Q: How does the starting nanobody sit on its target, a DUF3168 domain-containing protein?

Target: MNPTVPTIAECRAELQETLVWLLGDVYHDSLVDVRAYPPQTIQPASAWIELVGVEAGDNQDLPYGQARATWRVTITARPGMAIADATSMLDRVTQTALGLDVGGITVGEYTAISSDSLAAPLPATRITIRTIITRKAKK

Starting binder: QVQLAESGGGLVQPGGSLRLSCSASGGPFLFMVNGWYRQAPGKQRELVASITSLVSVKTNYADSVKGRFTISRDNVEKRVYLEMNNLKPEDTAVYYCNAKFGKKDYWGQGTQVTVSS

A: All structures and outcomes here are computed predictions rather than measurements. Numbering is sequential along each chain. Binder Pro28, Phe31 and Phe101 cover the target helix bearing Thr18 and Trp21, while CDR2 lies against target Val102 and the strand around Thr131. Binder Lys78 and Lys104 form salt bridges with target Glu14 and Asp25.

Q: Taking this as the parent sequence, what happens to binding with methionine in place of Pro28 and tyrosine in place of Leu54?

A: Predicted binding deteriorates sharply. In the parent, Pro28 rests on target Thr18 and Trp21, and Leu54 on target Val102, Ile105 and Thr131. The mutant cannot be placed reliably, so its contacts offer no explanation.

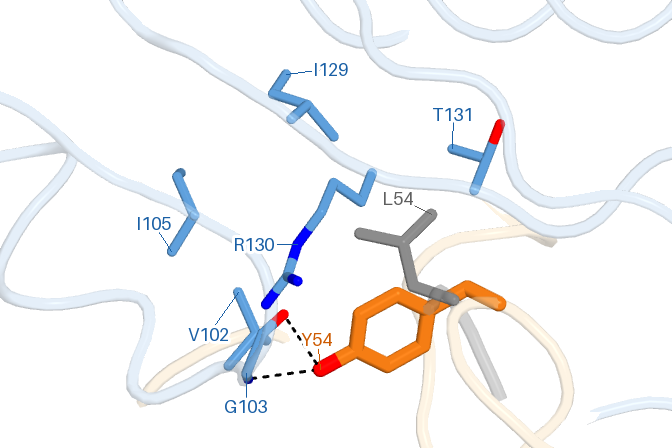
Tyrosine (orange) in place of Leu54 (gray), with target Val102, Ile105 and Thr131 (blue). Only one of the repeated predictions is pictured each time, with dashes for its possible hydrogen bonds; the discussion ignores those that don't recur across predictions.

Q: Is complex formation favoured by isoleucine in place of Leu54?

A: It is predicted to be disfavoured. Ile54 keeps the backbone hydrogen bond with target Ile132 but trades target Val102 and Ile105 for Pro6. Branching nearer the backbone may fit this hydrophobic patch less well.

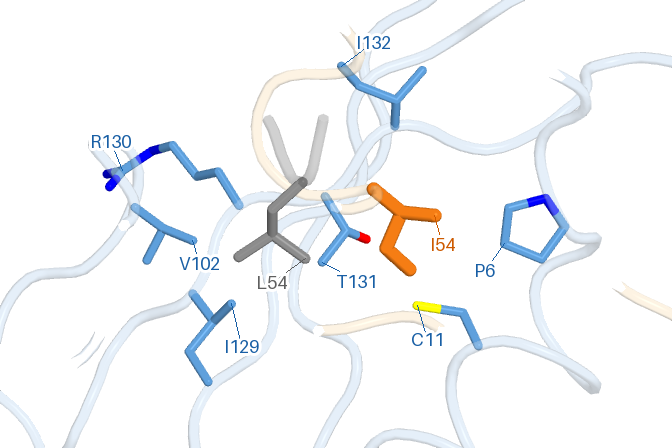
Isoleucine in place of Leu54, with target Pro6, Val102 and Thr131.

Q: How would phenylalanine in place of Gly26 and tyrosine in place of Ser56 change engagement?

A: They greatly weaken modelled engagement. Both positions only graze the target before and after, and CDR1 even gains hydrogen bonds, so the contacts leave this unexplained.

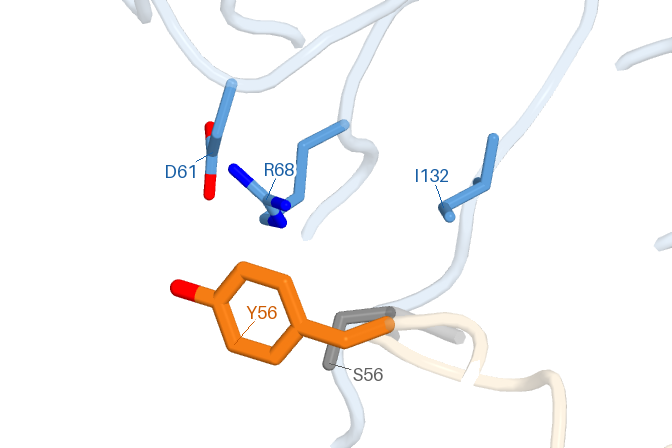
Tyrosine in place of Ser56, with target Arg68 and Ile132.

Q: With valine in place of Thr52, does the binder hold on differently?

A: Yes, it is predicted to hold better, and this becomes the parent sequence. Both residues lean on target Val102, but exchanging a hydroxyl for a methyl probably suits that nonpolar neighbour.

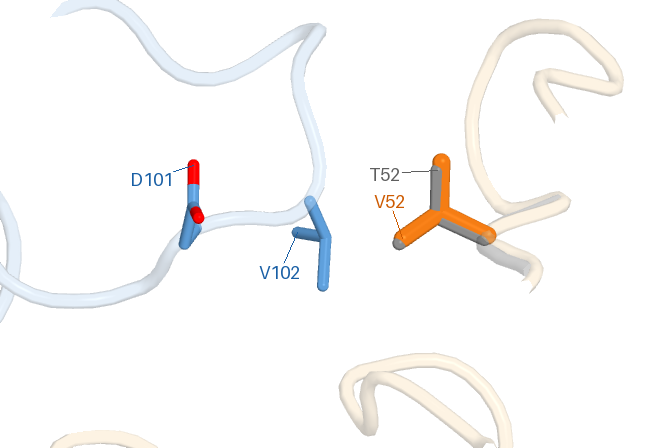
Valine in place of Thr52, with target Asp101 and Val102.

Q: What happens with serine in place of Pro28 and alanine in place of Ser56?

A: Expected binding falls steeply. Ser28 hydrogen-bonds to target Thr18 but loses target Trp21, while position 56 stays peripheral. Proline's rigid ring against tryptophan may be missed, though neither change is isolated.

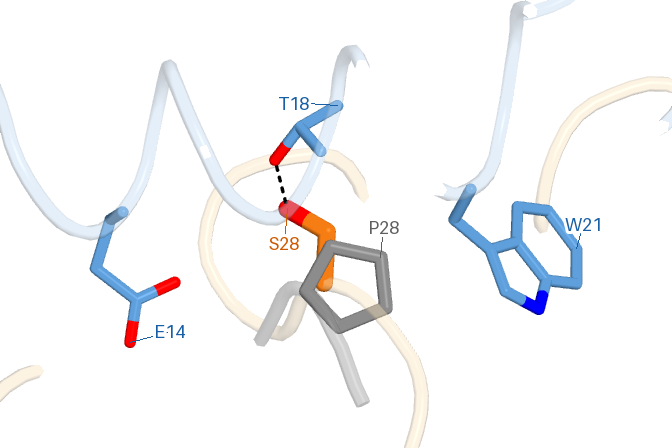
Serine in place of Pro28, with target Thr18 and Trp21.

Q: Is the complex favoured by alanine in place of Val52 and leucine in place of Val55?

A: It is strongly disfavoured in the prediction. Ala52 hardly reaches target Val102, and Leu55 loses target Gly103 and the backbone hydrogen bond to target Arg68. Either change could be responsible.

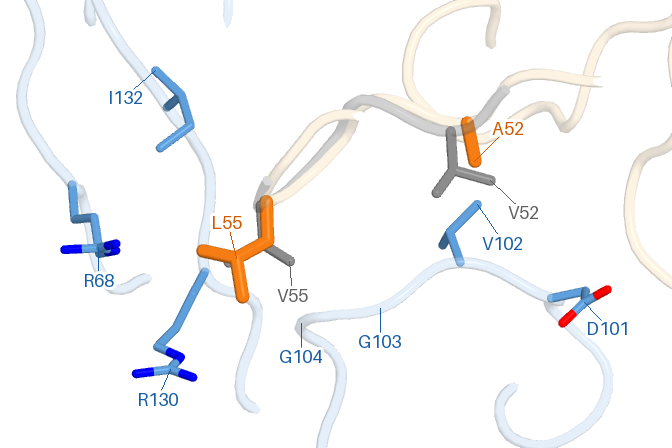
Alanine in place of Val52 and leucine in place of Val55, with target Arg68 and Val102.

Q: How would serine in place of Gly27 and alanine in place of Leu54 affect engagement?

A: Computed engagement is much weaker. Position 27 remains marginal. Ala54 keeps its backbone bond but sheds leucine's hydrophobic packing, plausibly the greater cost.

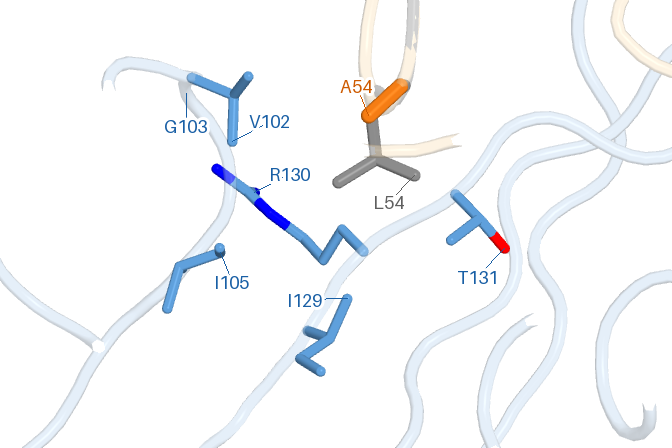
Alanine in place of Leu54, with target Val102, Ile105 and Thr131.

Q: Does a mutant with threonine in place of Pro28 and tyrosine in place of Phe31 hold differently?

A: Yes, its predicted hold is far poorer, and no dependable arrangement emerges. The parent's Phe31 nestles among target Leu15, Thr18, Ile105 and Ile129, a largely nonpolar pocket that may resist a hydroxyl. Losing the proline could also matter.

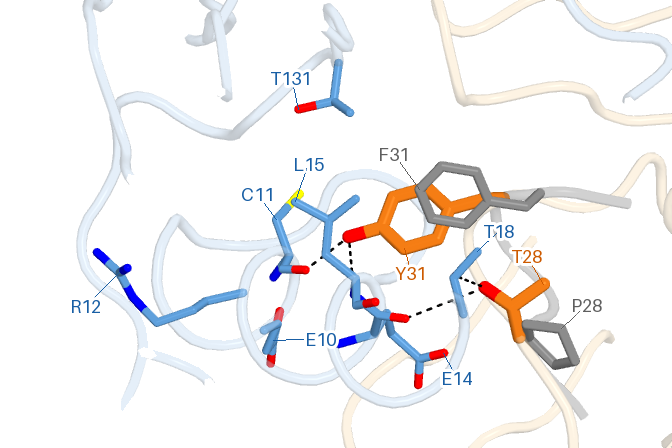
Threonine in place of Pro28 and tyrosine in place of Phe31, with target Leu15 and Thr18.

Q: What happens with isoleucine in place of Gly27 and tyrosine in place of Leu54?

A: Modelled binding deteriorates severely. Ile27 gains target Trp21, but Tyr54 loses target Ile105 and Thr131, and binder Val52 slips off target Val102. The ring may be too bulky for leucine's niche.

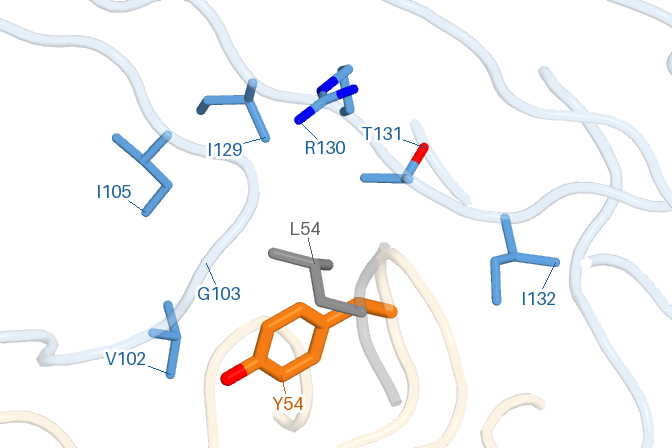
Tyrosine in place of Leu54, with target Val102, Ile105 and Ile132.

Q: Is complex formation favoured by tyrosine in place of Phe101?

A: Predicted formation is essentially unaffected, and the parent stays. Tyr101 keeps target Trp21 and Leu100 but loses Thr18 and Leu22. Binder Phe31 picks up target Leu22 and Leu100, perhaps compensating.

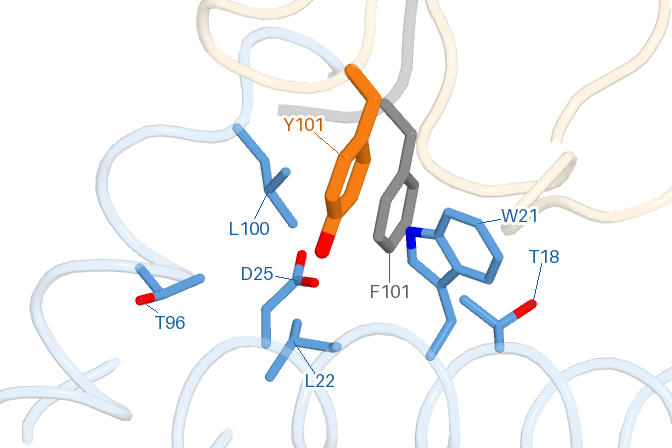
Tyrosine in place of Phe101, with target Trp21, Leu22 and Leu100.

Q: How would asparagine in place of Val33 and leucine in place of Phe101 change engagement?

A: They are expected to weaken it greatly. Asn33 gives up target Asp101, and Leu101 retains only target Trp21. Leucine seems too small to span the surface that the ring covers.

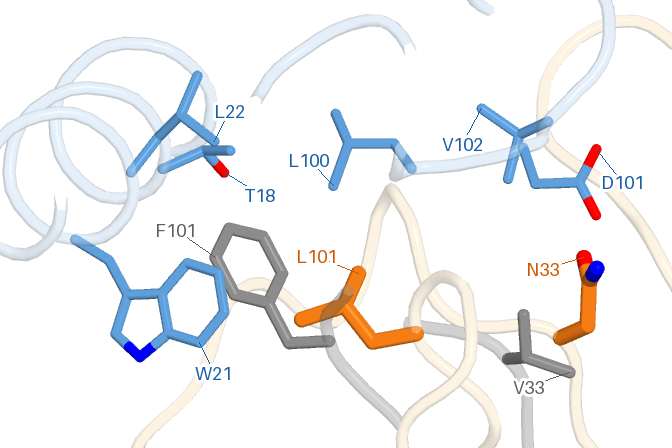
Asparagine in place of Val33 and leucine in place of Phe101, with target Trp21 and Asp101.

Q: With serine in place of Val57 and leucine in place of Phe101, does the hold differ?

A: Yes, the mutant loses much of its computed hold. Ser57 forfeits only a faint touch on target Ile132, whereas Leu101 again loses target Thr18, Leu22 and Leu100. That points to the missing ring without proving it.

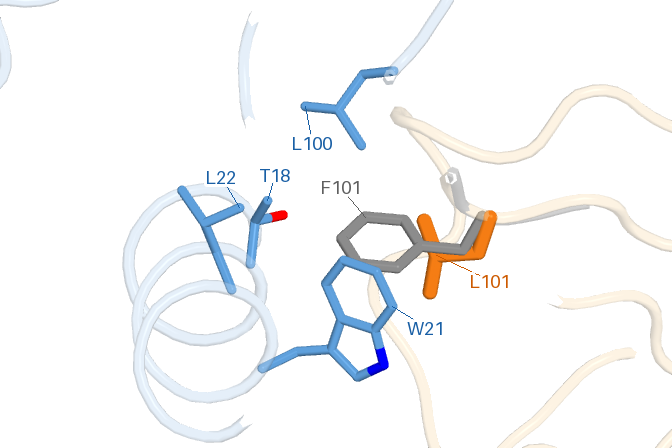
Leucine in place of Phe101, with target Thr18, Trp21 and Leu22.

Q: What happens with isoleucine in place of Val33?

A: Predicted binding stays about level, so the parent is kept. The longer side chain shifts from target Asp101 to Val102, apparently an even trade.

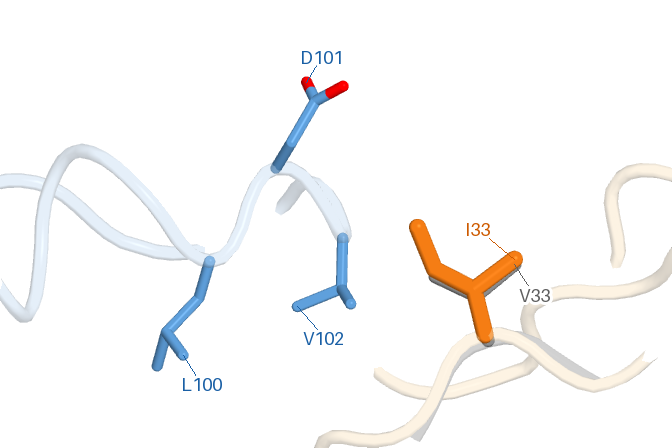
Isoleucine in place of Val33, with target Asp101 and Val102.

Q: Is the complex favoured by phenylalanine in place of Met32 and aspartate in place of Val55?

A: It is favoured in the prediction, and both changes enter the parent sequence. Position 32 still only brushes target Val102. Asp55 keeps the backbone bond to target Arg68 and adds a hydrogen bond to the backbone of target Gly104. That may help, but the two contributions cannot be separated.

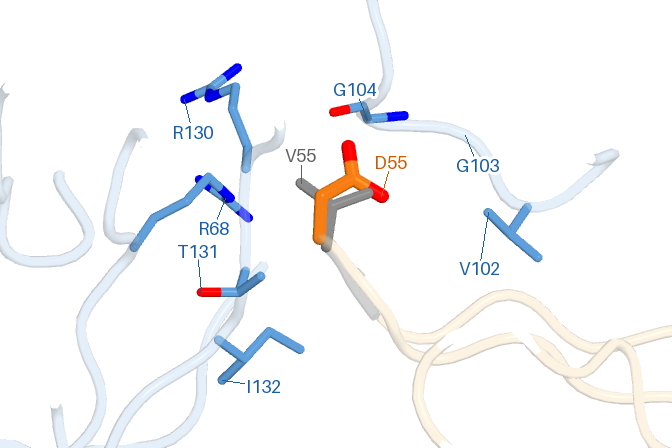
Aspartate in place of Val55, with target Arg68, Gly104 and Arg130.

Q: How would glutamine in place of Leu54 change engagement?

A: It weakens modelled engagement. Gln54 hydrogen-bonds to the backbone of target Gly103 and Arg130, and binder Asp55 exchanges its bond to target Gly104 for salt bridges with target Arg68 and Arg130. These polar gains apparently cannot replace leucine's lost packing.

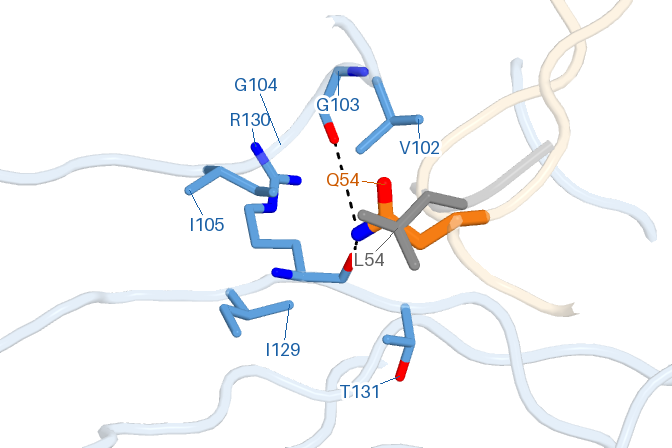
Glutamine in place of Leu54, with target Gly103, Ile105 and Arg130.

Q: With isoleucine in place of Val33 and alanine in place of Asp55, does the binder hold differently?

A: Yes, it is expected to hold better, and both changes carry forward. Ile33 now presses on target Asp101 and Val102, which this parent's valine only skims. Ala55 loses target Gly104 but keeps Arg68 and Arg130. Alanine may avoid the cost of partly burying a charge, or isoleucine may fit better in this background.

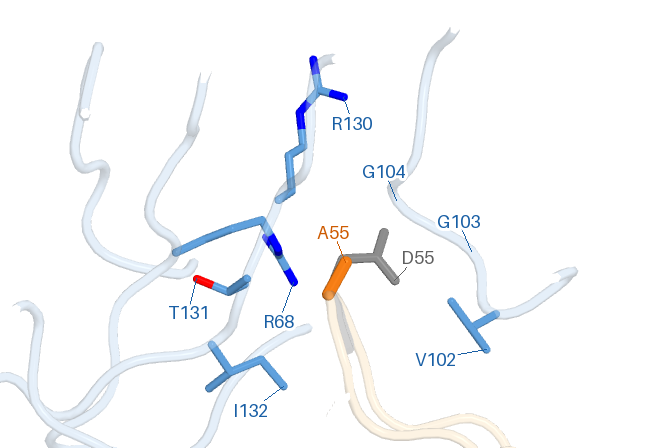
Alanine in place of Asp55, with target Arg68, Gly104 and Arg130.

Q: What happens with tryptophan in place of both Ser56 and Tyr106?

A: Computed binding stays roughly level, and neither change is kept. Trp56 lies against target Arg68, Gly103, Gly104 and Arg130, and Trp106 against target Trp21. The contacts do not show why this extra packing brings no gain.

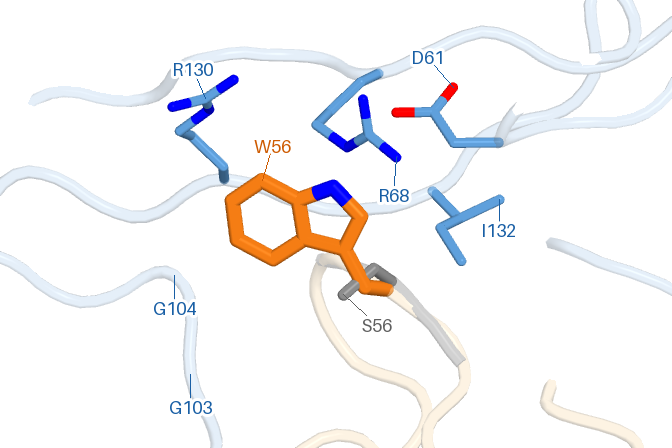
Tryptophan in place of Ser56, with target Arg68 and Arg130.

Q: Is complex formation favoured by glutamate in place of Ser56 and arginine in place of Lys104?

A: Predicted formation is about the same, so the parent stands. Glu56 scarcely meets target Arg68 despite their opposite charges, and Arg104 preserves the salt bridge with target Asp25.

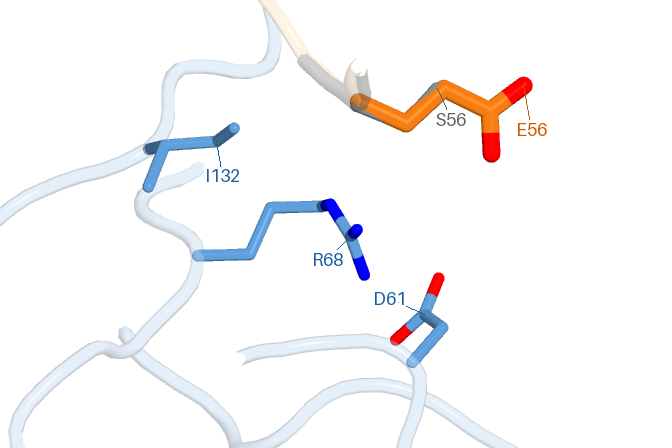
Glutamate in place of Ser56, with target Arg68 and Ile132.

Q: Which design comes out best overall?

A: It carries phenylalanine in place of Met32, isoleucine in place of Val33, valine in place of Thr52 and alanine in place of Val55. Its predicted binding is far better than the starting design's, with a confidently modelled interface.

Final binder: QVQLAESGGGLVQPGGSLRLSCSASGGPFLFFINGWYRQAPGKQRELVASIVSLASVKTNYADSVKGRFTISRDNVEKRVYLEMNNLKPEDTAVYYCNAKFGKKDYWGQGTQVTVSS

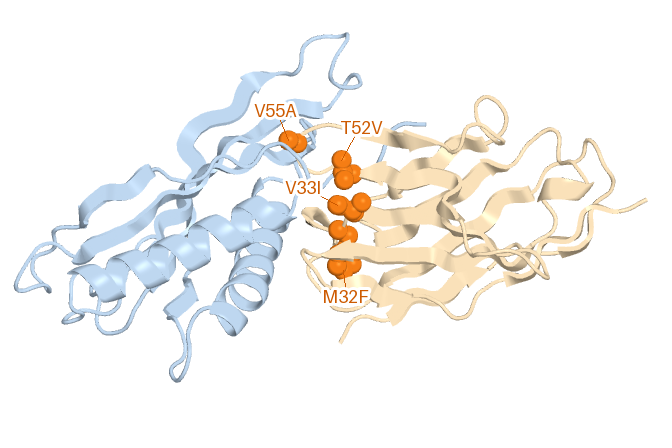
The final complex, with the target pale blue, the binder pale orange and changed side chains as orange spheres.

Q: What does this target want from a binder?

A: The predictions favour closely fitted hydrophobic side chains. On the binder, that means leucine at 54, valine at 52, an aromatic ring at 101, and probably Pro28 and Phe31, though those two are only changed in pairs. Ile33 and Ala55 do well together alongside Phe32. The favoured designs keep CDR2's backbone bonds to target Arg68 and Ile132, and a positive charge facing target Asp25.

The predictions argue against isoleucine or glutamine at binder position 54. Paired changes also cast doubt on alanine or tyrosine there, alanine at 52, and leucine at 55 or 101. Extra hydrogen bonds or peripheral bulk seem poor substitutes for a snug nonpolar fit.